The target is the endoribonuclease YbeY.

Target sequence: MRIDITVDKEFKKSLSVPWLRAIARRILIAQCAEASSEVGIYITGQDKIRELNRVYRKKDCPTDVLSFSFFVKEASADATTHPDFPPALNGGINLGEVVISLPQAEIQAAEYGHSLKRELARLLIHGIMHLLGFDHEIEADAVIMEDRELQILKTLESELS

Starting binder sequence: EDRYEYELHIEAEIVEELSDDESLVRSDFRRIWRDKETGEEIIRDYTAYHVAKEGGPPTANLYGVVENQ

Here is the predicted structure of the unmutated complex.
């Protein structure tokens, strides 16, 4: 399992990349991702994520997380990278990229009254579930997704203090 | 895994307005892995498309992906 992380220079001292990688690995394992899976994680600020949000969702405001899915589920049971997508660096499944605004995560952690680590884990669970094809446009699917997110978050609690 | 330093560059632009609330978006990704031992870089450049909709989900399901070079 390959977890590729980049952090904008201004935030490199604000979080532990080894910690974030360990959390992302546990999320992927909890979701039964293929052992050869690859995911990219990009930690950025309000300006970059606002720019992406404006173009991708037609909303000119910051957001907390965006997902760019390379992963396409076939009608069959097999989970594979789309035929037109290049494979992961090691020939495995390329899930895509999760982009998180660290400043927005800090604001939300303070607002919700929990640690930054807990908020980052929550956002990362949400982003990875989207890469794996979970959808919350329909209320019933949103409830299932939220329950799954909460279950995964509970398994991580020892790492979130 | 810890062998590589990773960089991601994403640039995106609206290339066509499809309707009042939908646009065709082109995204350019540059993914760079630098071997921490040797300094060698692996660079993968992609161009991808999706339809952006006002009020859409916080995800983009990309299609039409072409690896550049």

All structures and binding effects described here come from computation rather than measurement.

Q: What happens when the starting binder receives D21M, W33Y and Y46F?

A: The edits are predicted to be tolerated, with no real change, so the starting design remains the running best. On binder strand 2, Y33 still touches target L89 but trades the tryptophan's hydrogen bond with target D4 for one with E38. On strand 3, F46 rests against target P86 as tyrosine does, and loop position 21 only grazes target K58 either way.

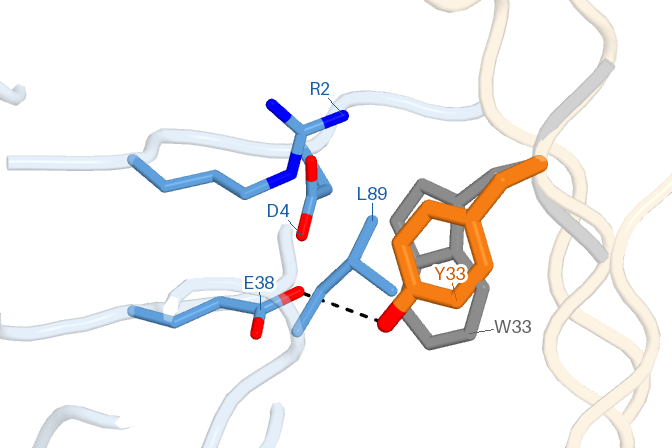
Binder edit W33Y is shown with the old side chain in gray, the new one in orange, and target R2, D4, E38 and L89 in blue. Here and below, any dashes link polar atoms that lie close in one sampled model; the discussion ignores those that don't recur across predictions.

Q: How does a candidate with F29I and T59V fare?

A: It comes out ahead in the prediction and becomes the running best. On strand 2, the smaller I29 keeps target F70 and lets go of F68. On strand 4, V59 gives up a hydrogen bond to the backbone of target S67 but still lies against S67 and H130. Valine resembles threonine without the polarity, which may suit this spot, though either edit could supply the gain.

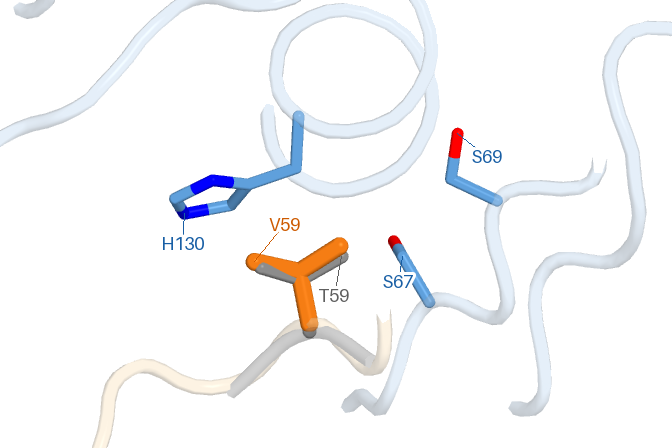
Binder edit T59V is shown beside target S67, S69 and H130.

Q: What about E54K together with V59T?

A: This candidate is expected to be a weaker binder than the running best. The restored threonine touches target S67 but lacks valine's contact with H130. Binder loop residue 54 stays against target K58, now setting one positive charge beside another, so repulsion may also contribute.

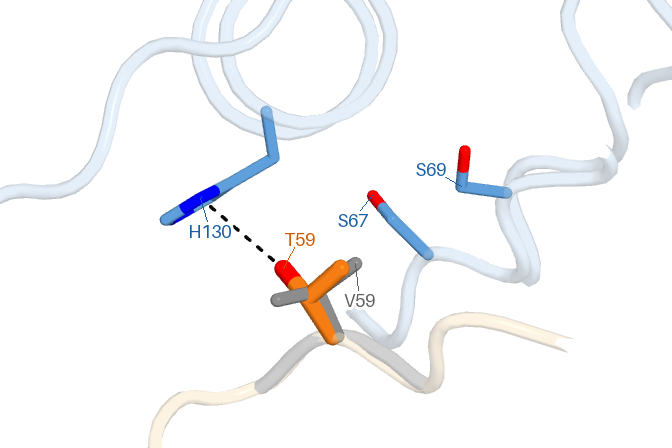
Binder edit V59T appears with target S67, S69 and H130.

Q: What do V25M and A60Y do?

A: They are predicted to be severely damaging. On strand 2, M25 keeps target V55 but loses Y56. On strand 4, Y60 adds target R57 and L66 to alanine's contacts, while binder H50 loses a hydrogen bond to the backbone of target Y56 and binder P58 leaves target H130. The large ring may be making room for itself at its neighbors' expense.

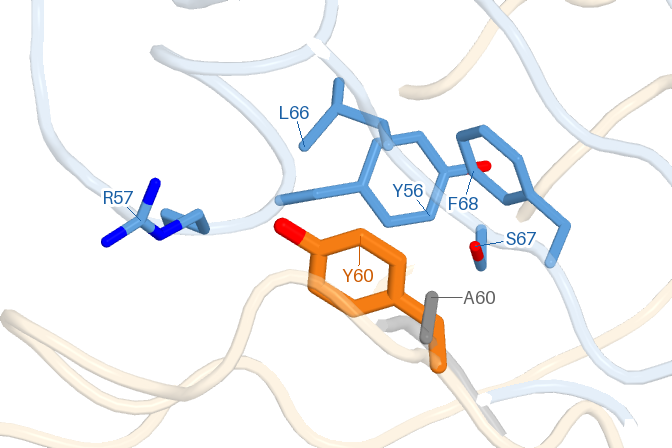
Binder edit A60Y is drawn among target Y56, R57, L66, S67 and F68.

Q: How does the binder respond to W33Y, P57T and V65R?

A: It comes out far behind in the prediction. Binder Y33 again swaps target D4 for E38, and loop residue T57 exchanges contact with target E137 for H136 and a backbone hydrogen bond to R57. In another binder loop, valine 65 lies against target D84 and F85, whereas arginine finds no lasting partner. Losing that small nonpolar contact is one plausible cost.

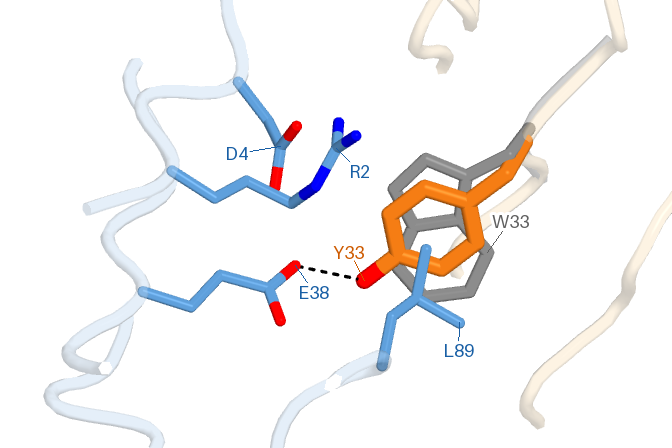
Binder edit W33Y is seen near target R2, D4, E38 and L89.

Q: What is the effect of E11R and I42F?

A: The pair is predicted to be damaging. On strand 1, R11 removes a like-charge pairing with target E51, but also gives up the salt bridge to K48 and forms nothing steady in return. On strand 3, F42 loses isoleucine's contact with target L89 despite being larger.

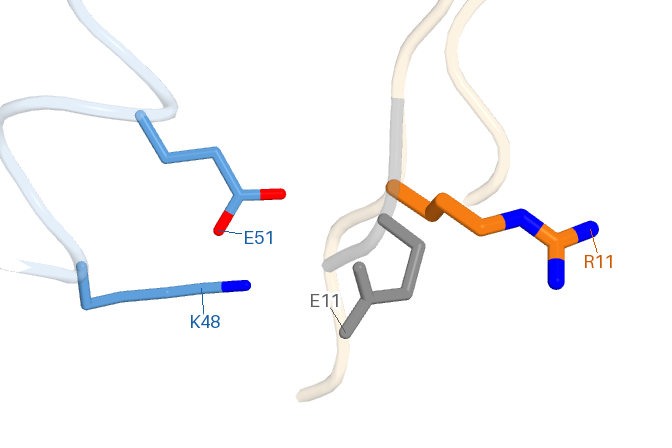
Binder edit E11R is shown with target K48 and E51.

Q: Where do P58E and V59Q leave the design?

A: It is expected to be a weaker binder. Loop residue E58 hydrogen bonds to target H126, and binder Q59 does so with both the side chain and backbone of target H130. These added contacts do not explain the decline, although polar groups must shed water to bind, and new hydrogen bonds do not always repay that cost.

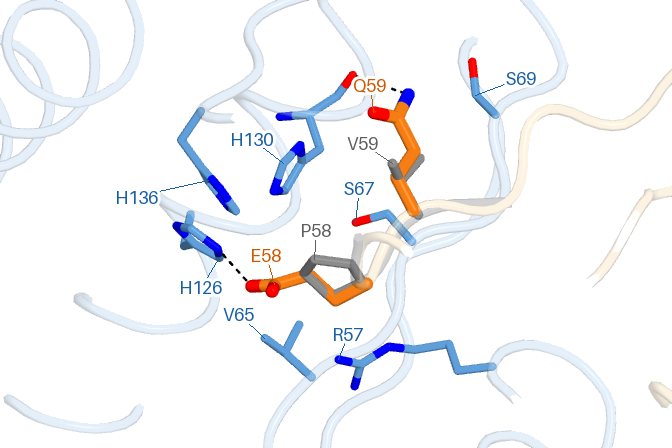
Binder edits P58E and V59Q appear among target residues including R57, S67, H126 and H130.

Q: What comes of combining L8F, P58D and A60I?

A: The combination is predicted to be advantageous, and all three edits enter the running best. On strand 1, F8 keeps target Y42 and E97 and gains a backbone hydrogen bond to T6. Binder D58 replaces proline's packing against target H130 with hydrogen bonds to H126 and H130, while I60 reaches target R57 as well as Y56 and F68. A short acid seems suited to the histidines and a medium hydrophobic side chain to the aromatics, but their contributions cannot be separated.

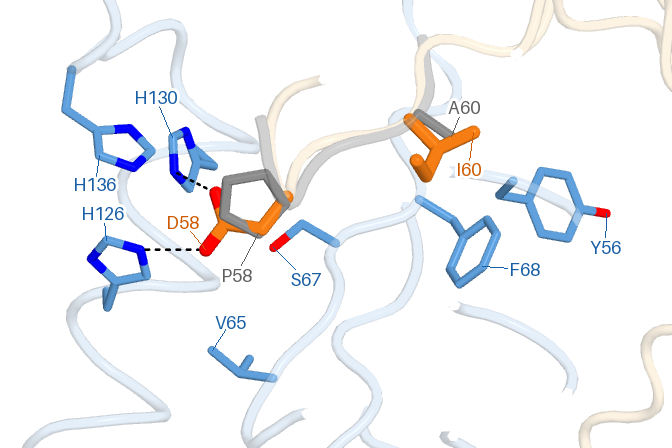
Binder edits P58D and A60I are drawn with target residues including Y56, F68, H126, H130 and H136.

Q: How do Y4V and I10G, both on strand 1, turn out?

A: The candidate is expected to be a much weaker binder. V4 loses target L89 and hardly reaches R2. G10 has no side chain to replace isoleucine against target L52, Y56 and F68, and the neighboring salt bridge from binder E11 to target K48 disappears. Glycine may also loosen the strand itself.

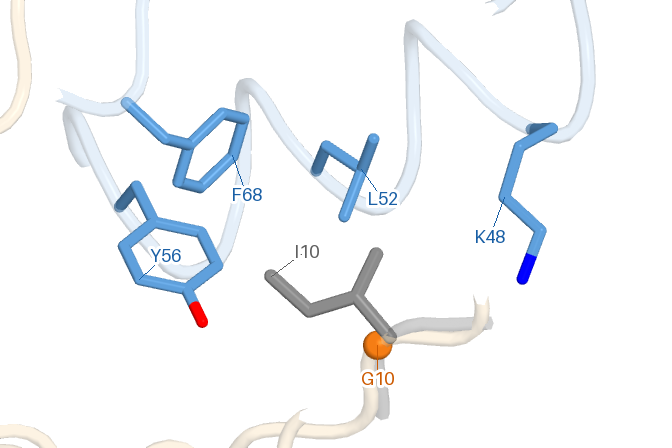
Binder edit I10G is shown beside target K48, L52, Y56 and F68.

Q: What changes with Y46H and L62W?

A: The prediction comes out about level, so the running best stands. Binder H46 meets target F85 and P86 just as tyrosine does. In the loop after strand 4, W62 retains target F68 and F85 and trades F70 for Y56, suggesting that this aromatic surface accepts more than one hydrophobic shape.

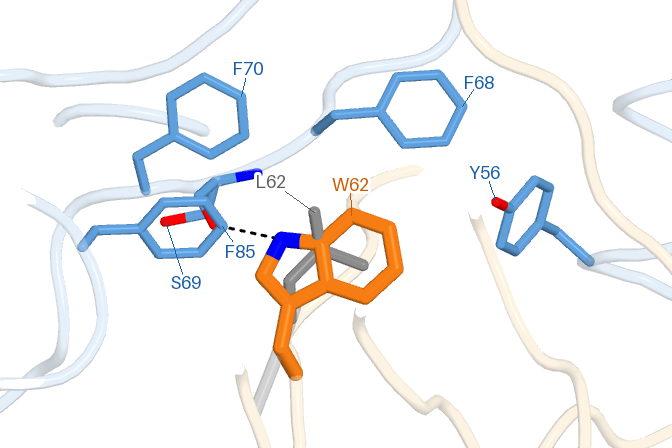
Binder edit L62W appears with target Y56, F68, S69, F70 and F85.

Q: What about a candidate carrying S27L, E54D and N61Y?

A: It falls far behind in the prediction. On strand 2, L27 replaces serine's hydrogen bond to target Y56 with packing against Y56 and F68. Binder D54 and Y61, the latter on strand 4, make fuller contact with target K58 and S69 respectively, but contacts elsewhere with target R57, D84 and F85 are lost. The missing hydrogen bond or the extra bulk could be responsible.

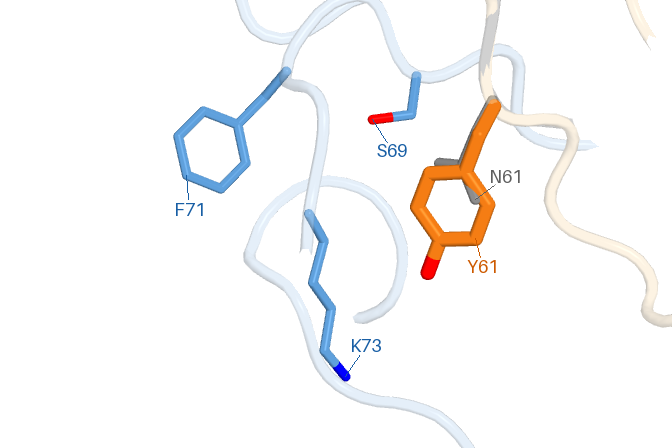
Binder edit N61Y is seen near target S69, F71 and K73.

Q: How does the pairing of E7D and I10A perform?

A: It is predicted to be damaging. Position 7 on strand 1 only brushes target T6 with either acid. Binder A10 scarcely reaches target L52 and Y56 and loses F68, and binder E11 again loses its salt bridge to target K48. Together with the glycine candidate, this suggests that position 10 needs enough side chain to fill the hydrophobic patch.

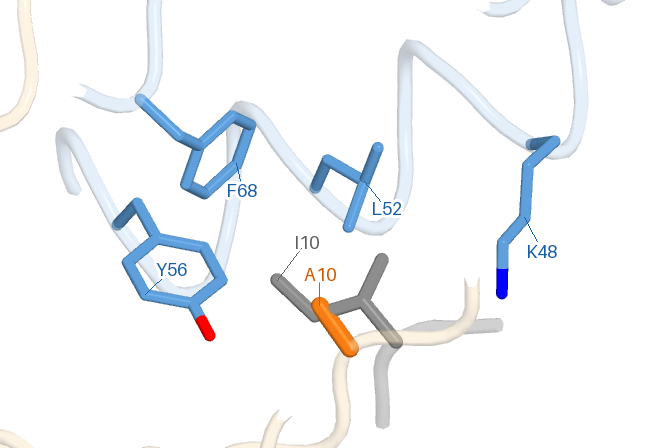
Binder edit I10A is drawn with target K48, L52, Y56 and F68.

Q: What follows from A12I and V59T?

A: A much weaker binder is expected. On strand 1, I12 adds target E51 and L52 to alanine's contacts with V55 and Y56, and binder T59 gains a hydrogen bond to target H130. Meanwhile, binder I29 loses target F85 and I60 loses target R57. The contacts do not readily explain so large a drop, though it fits the earlier hints that valine suits position 59 better.

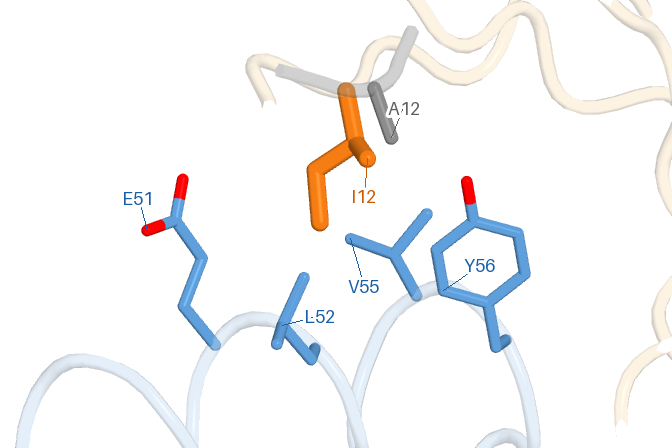
Binder edit A12I is shown among target E51, L52, V55 and Y56.

Q: How do K53M, I60Y and V65F compare with the running best?

A: They come out behind in the prediction. Position 53 on strand 3 stays at the fringe of the interface. Binder Y60 keeps isoleucine's partners and adds a hydrogen bond to the backbone of target Y56, but binder I10 loses that same residue, again hinting at crowding. Binder F65, like arginine before it, fails to keep target D84 and F85.

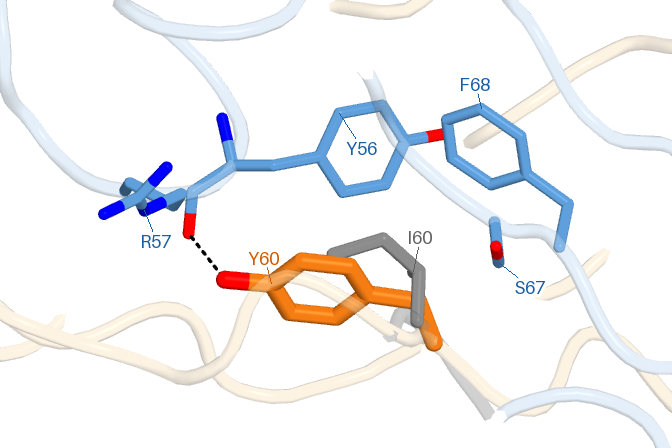
Binder edit I60Y appears beside target Y56, R57, S67 and F68.

Q: What happens with Y4Q, E7K and I60K?

A: These edits are predicted to be heavily damaging. Binder Q4 replaces packing against target R2 and L89 with a hydrogen bond to R2, and K7 remains peripheral. Binder K60 preserves the backbone pairing with target S67 and S69 but loses the packing against Y56, R57 and F68. A positive charge is probably a poor match for two aromatic rings beside an arginine.

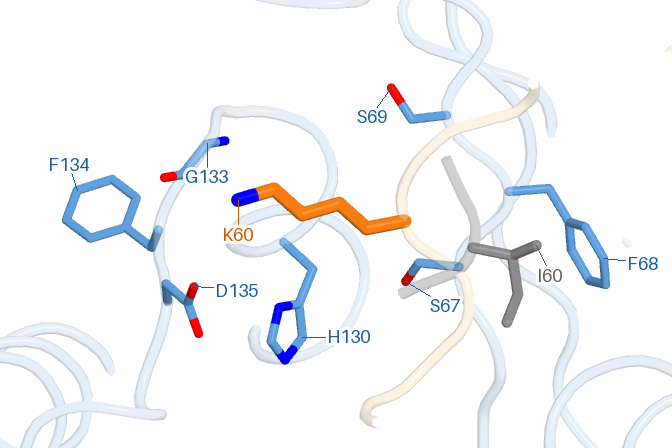
Binder edit I60K is drawn with target residues including S67, F68, S69 and H130.

Q: And D2P with I60M?

A: Both are predicted to be tolerated as a pair, leaving the running best unchanged. Near the binder's N terminus, P2 rests against target R21 in place of a salt bridge. Binder M60 keeps target Y56 and F68 while swapping R57 for L66, consistent with a preference for a medium-sized nonpolar side chain here.

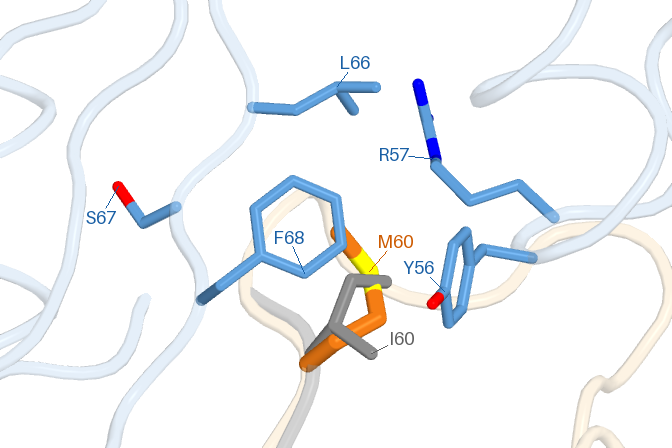
Binder edit I60M is shown with target Y56, R57, L66, S67 and F68.

Q: What do I29N and H50E bring?

A: This candidate is expected to be a weaker binder. N29 loses isoleucine's contact with target F85, and on strand 3, E50 only skims target Y56, where histidine sits against it. Both edits offer strongly polar groups to aromatic partners, which probably prefer rings or hydrocarbon.

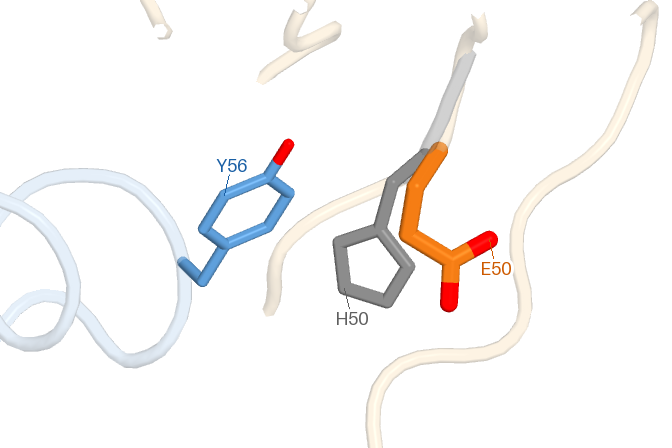
Binder edit H50E is seen beside target Y56.

Q: How does a candidate with A12P and H50Y do?

A: It is expected to be a stronger binder and becomes the running best. P12 keeps target V55 and Y56 and adds L52, without extending to E51 as isoleucine does. Binder Y50 maintains the contact with target Y56 using a larger ring. A snugger fit around this target helix is a reasonable explanation, though neither edit is tested alone.

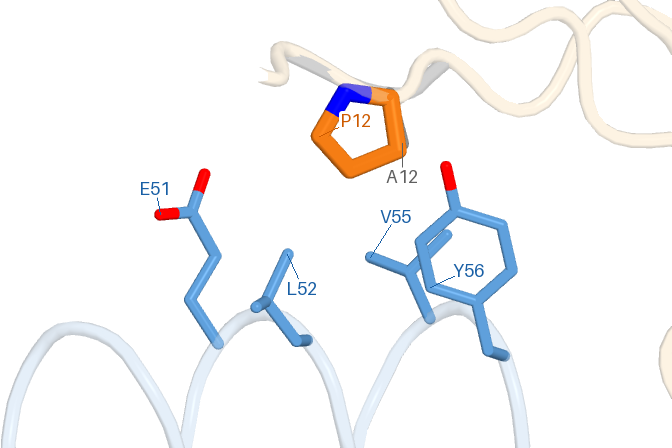
Binder edit A12P appears with target E51, L52, V55 and Y56.

That candidate is the best overall and comes out far ahead of the starting design in the prediction. It carries L8F, A12P, F29I, H50Y, P58D, T59V and A60I.

Final binder sequence: EDRYEYEFHIEPEIVEELSDDESLVRSDIRRIWRDKETGEEIIRDYTAYYVAKEGGPDVINLYGVVENQ

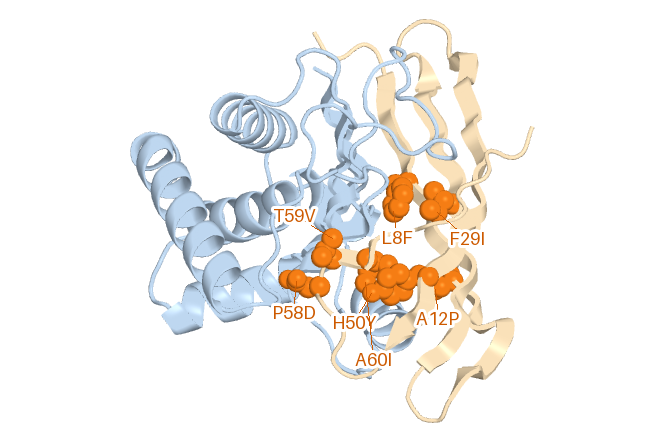
The final complex is shown with the target in pale blue, the binder in pale orange, and the side chains that differ from the start as orange spheres.

Because every candidate combines edits, the preferences of single positions are inferences. Above all, the predictions favor well-fitted hydrophobic cover for target L52, V55, Y56 and F68. The binder supplies it with isoleucine at 10, compact proline at 12, valine at 25, an aromatic ring at 50, and isoleucine or methionine at 60, while its small S27 hydrogen bonds to target Y56.

Alongside that patch, the favored designs pair the backbone of binder positions 58, 60 and 62 with target S67 and S69. Aspartate at 58 engages target H126, H130 and H136, with nonpolar valine beside it at 59. Binder I29, L62 and V65 cover the aromatic surface of target F68, F70 and F85. Farther out, binder Y4, Y6 and F8 lie against the target's strands, E11 pairs with target K48, and I42 meets target L89.

The predictions disfavor candidates that shrink position 10, reverse the charge at 11, put tyrosine or lysine at 60, make 29 or 59 polar, place an acid at 50, or replace the valine at 65 with something bulky. Several of them add hydrogen bonds or packing and still fall behind, so a new contact appears most useful when its side chain fits the available space and leaves the main hydrophobic contacts intact.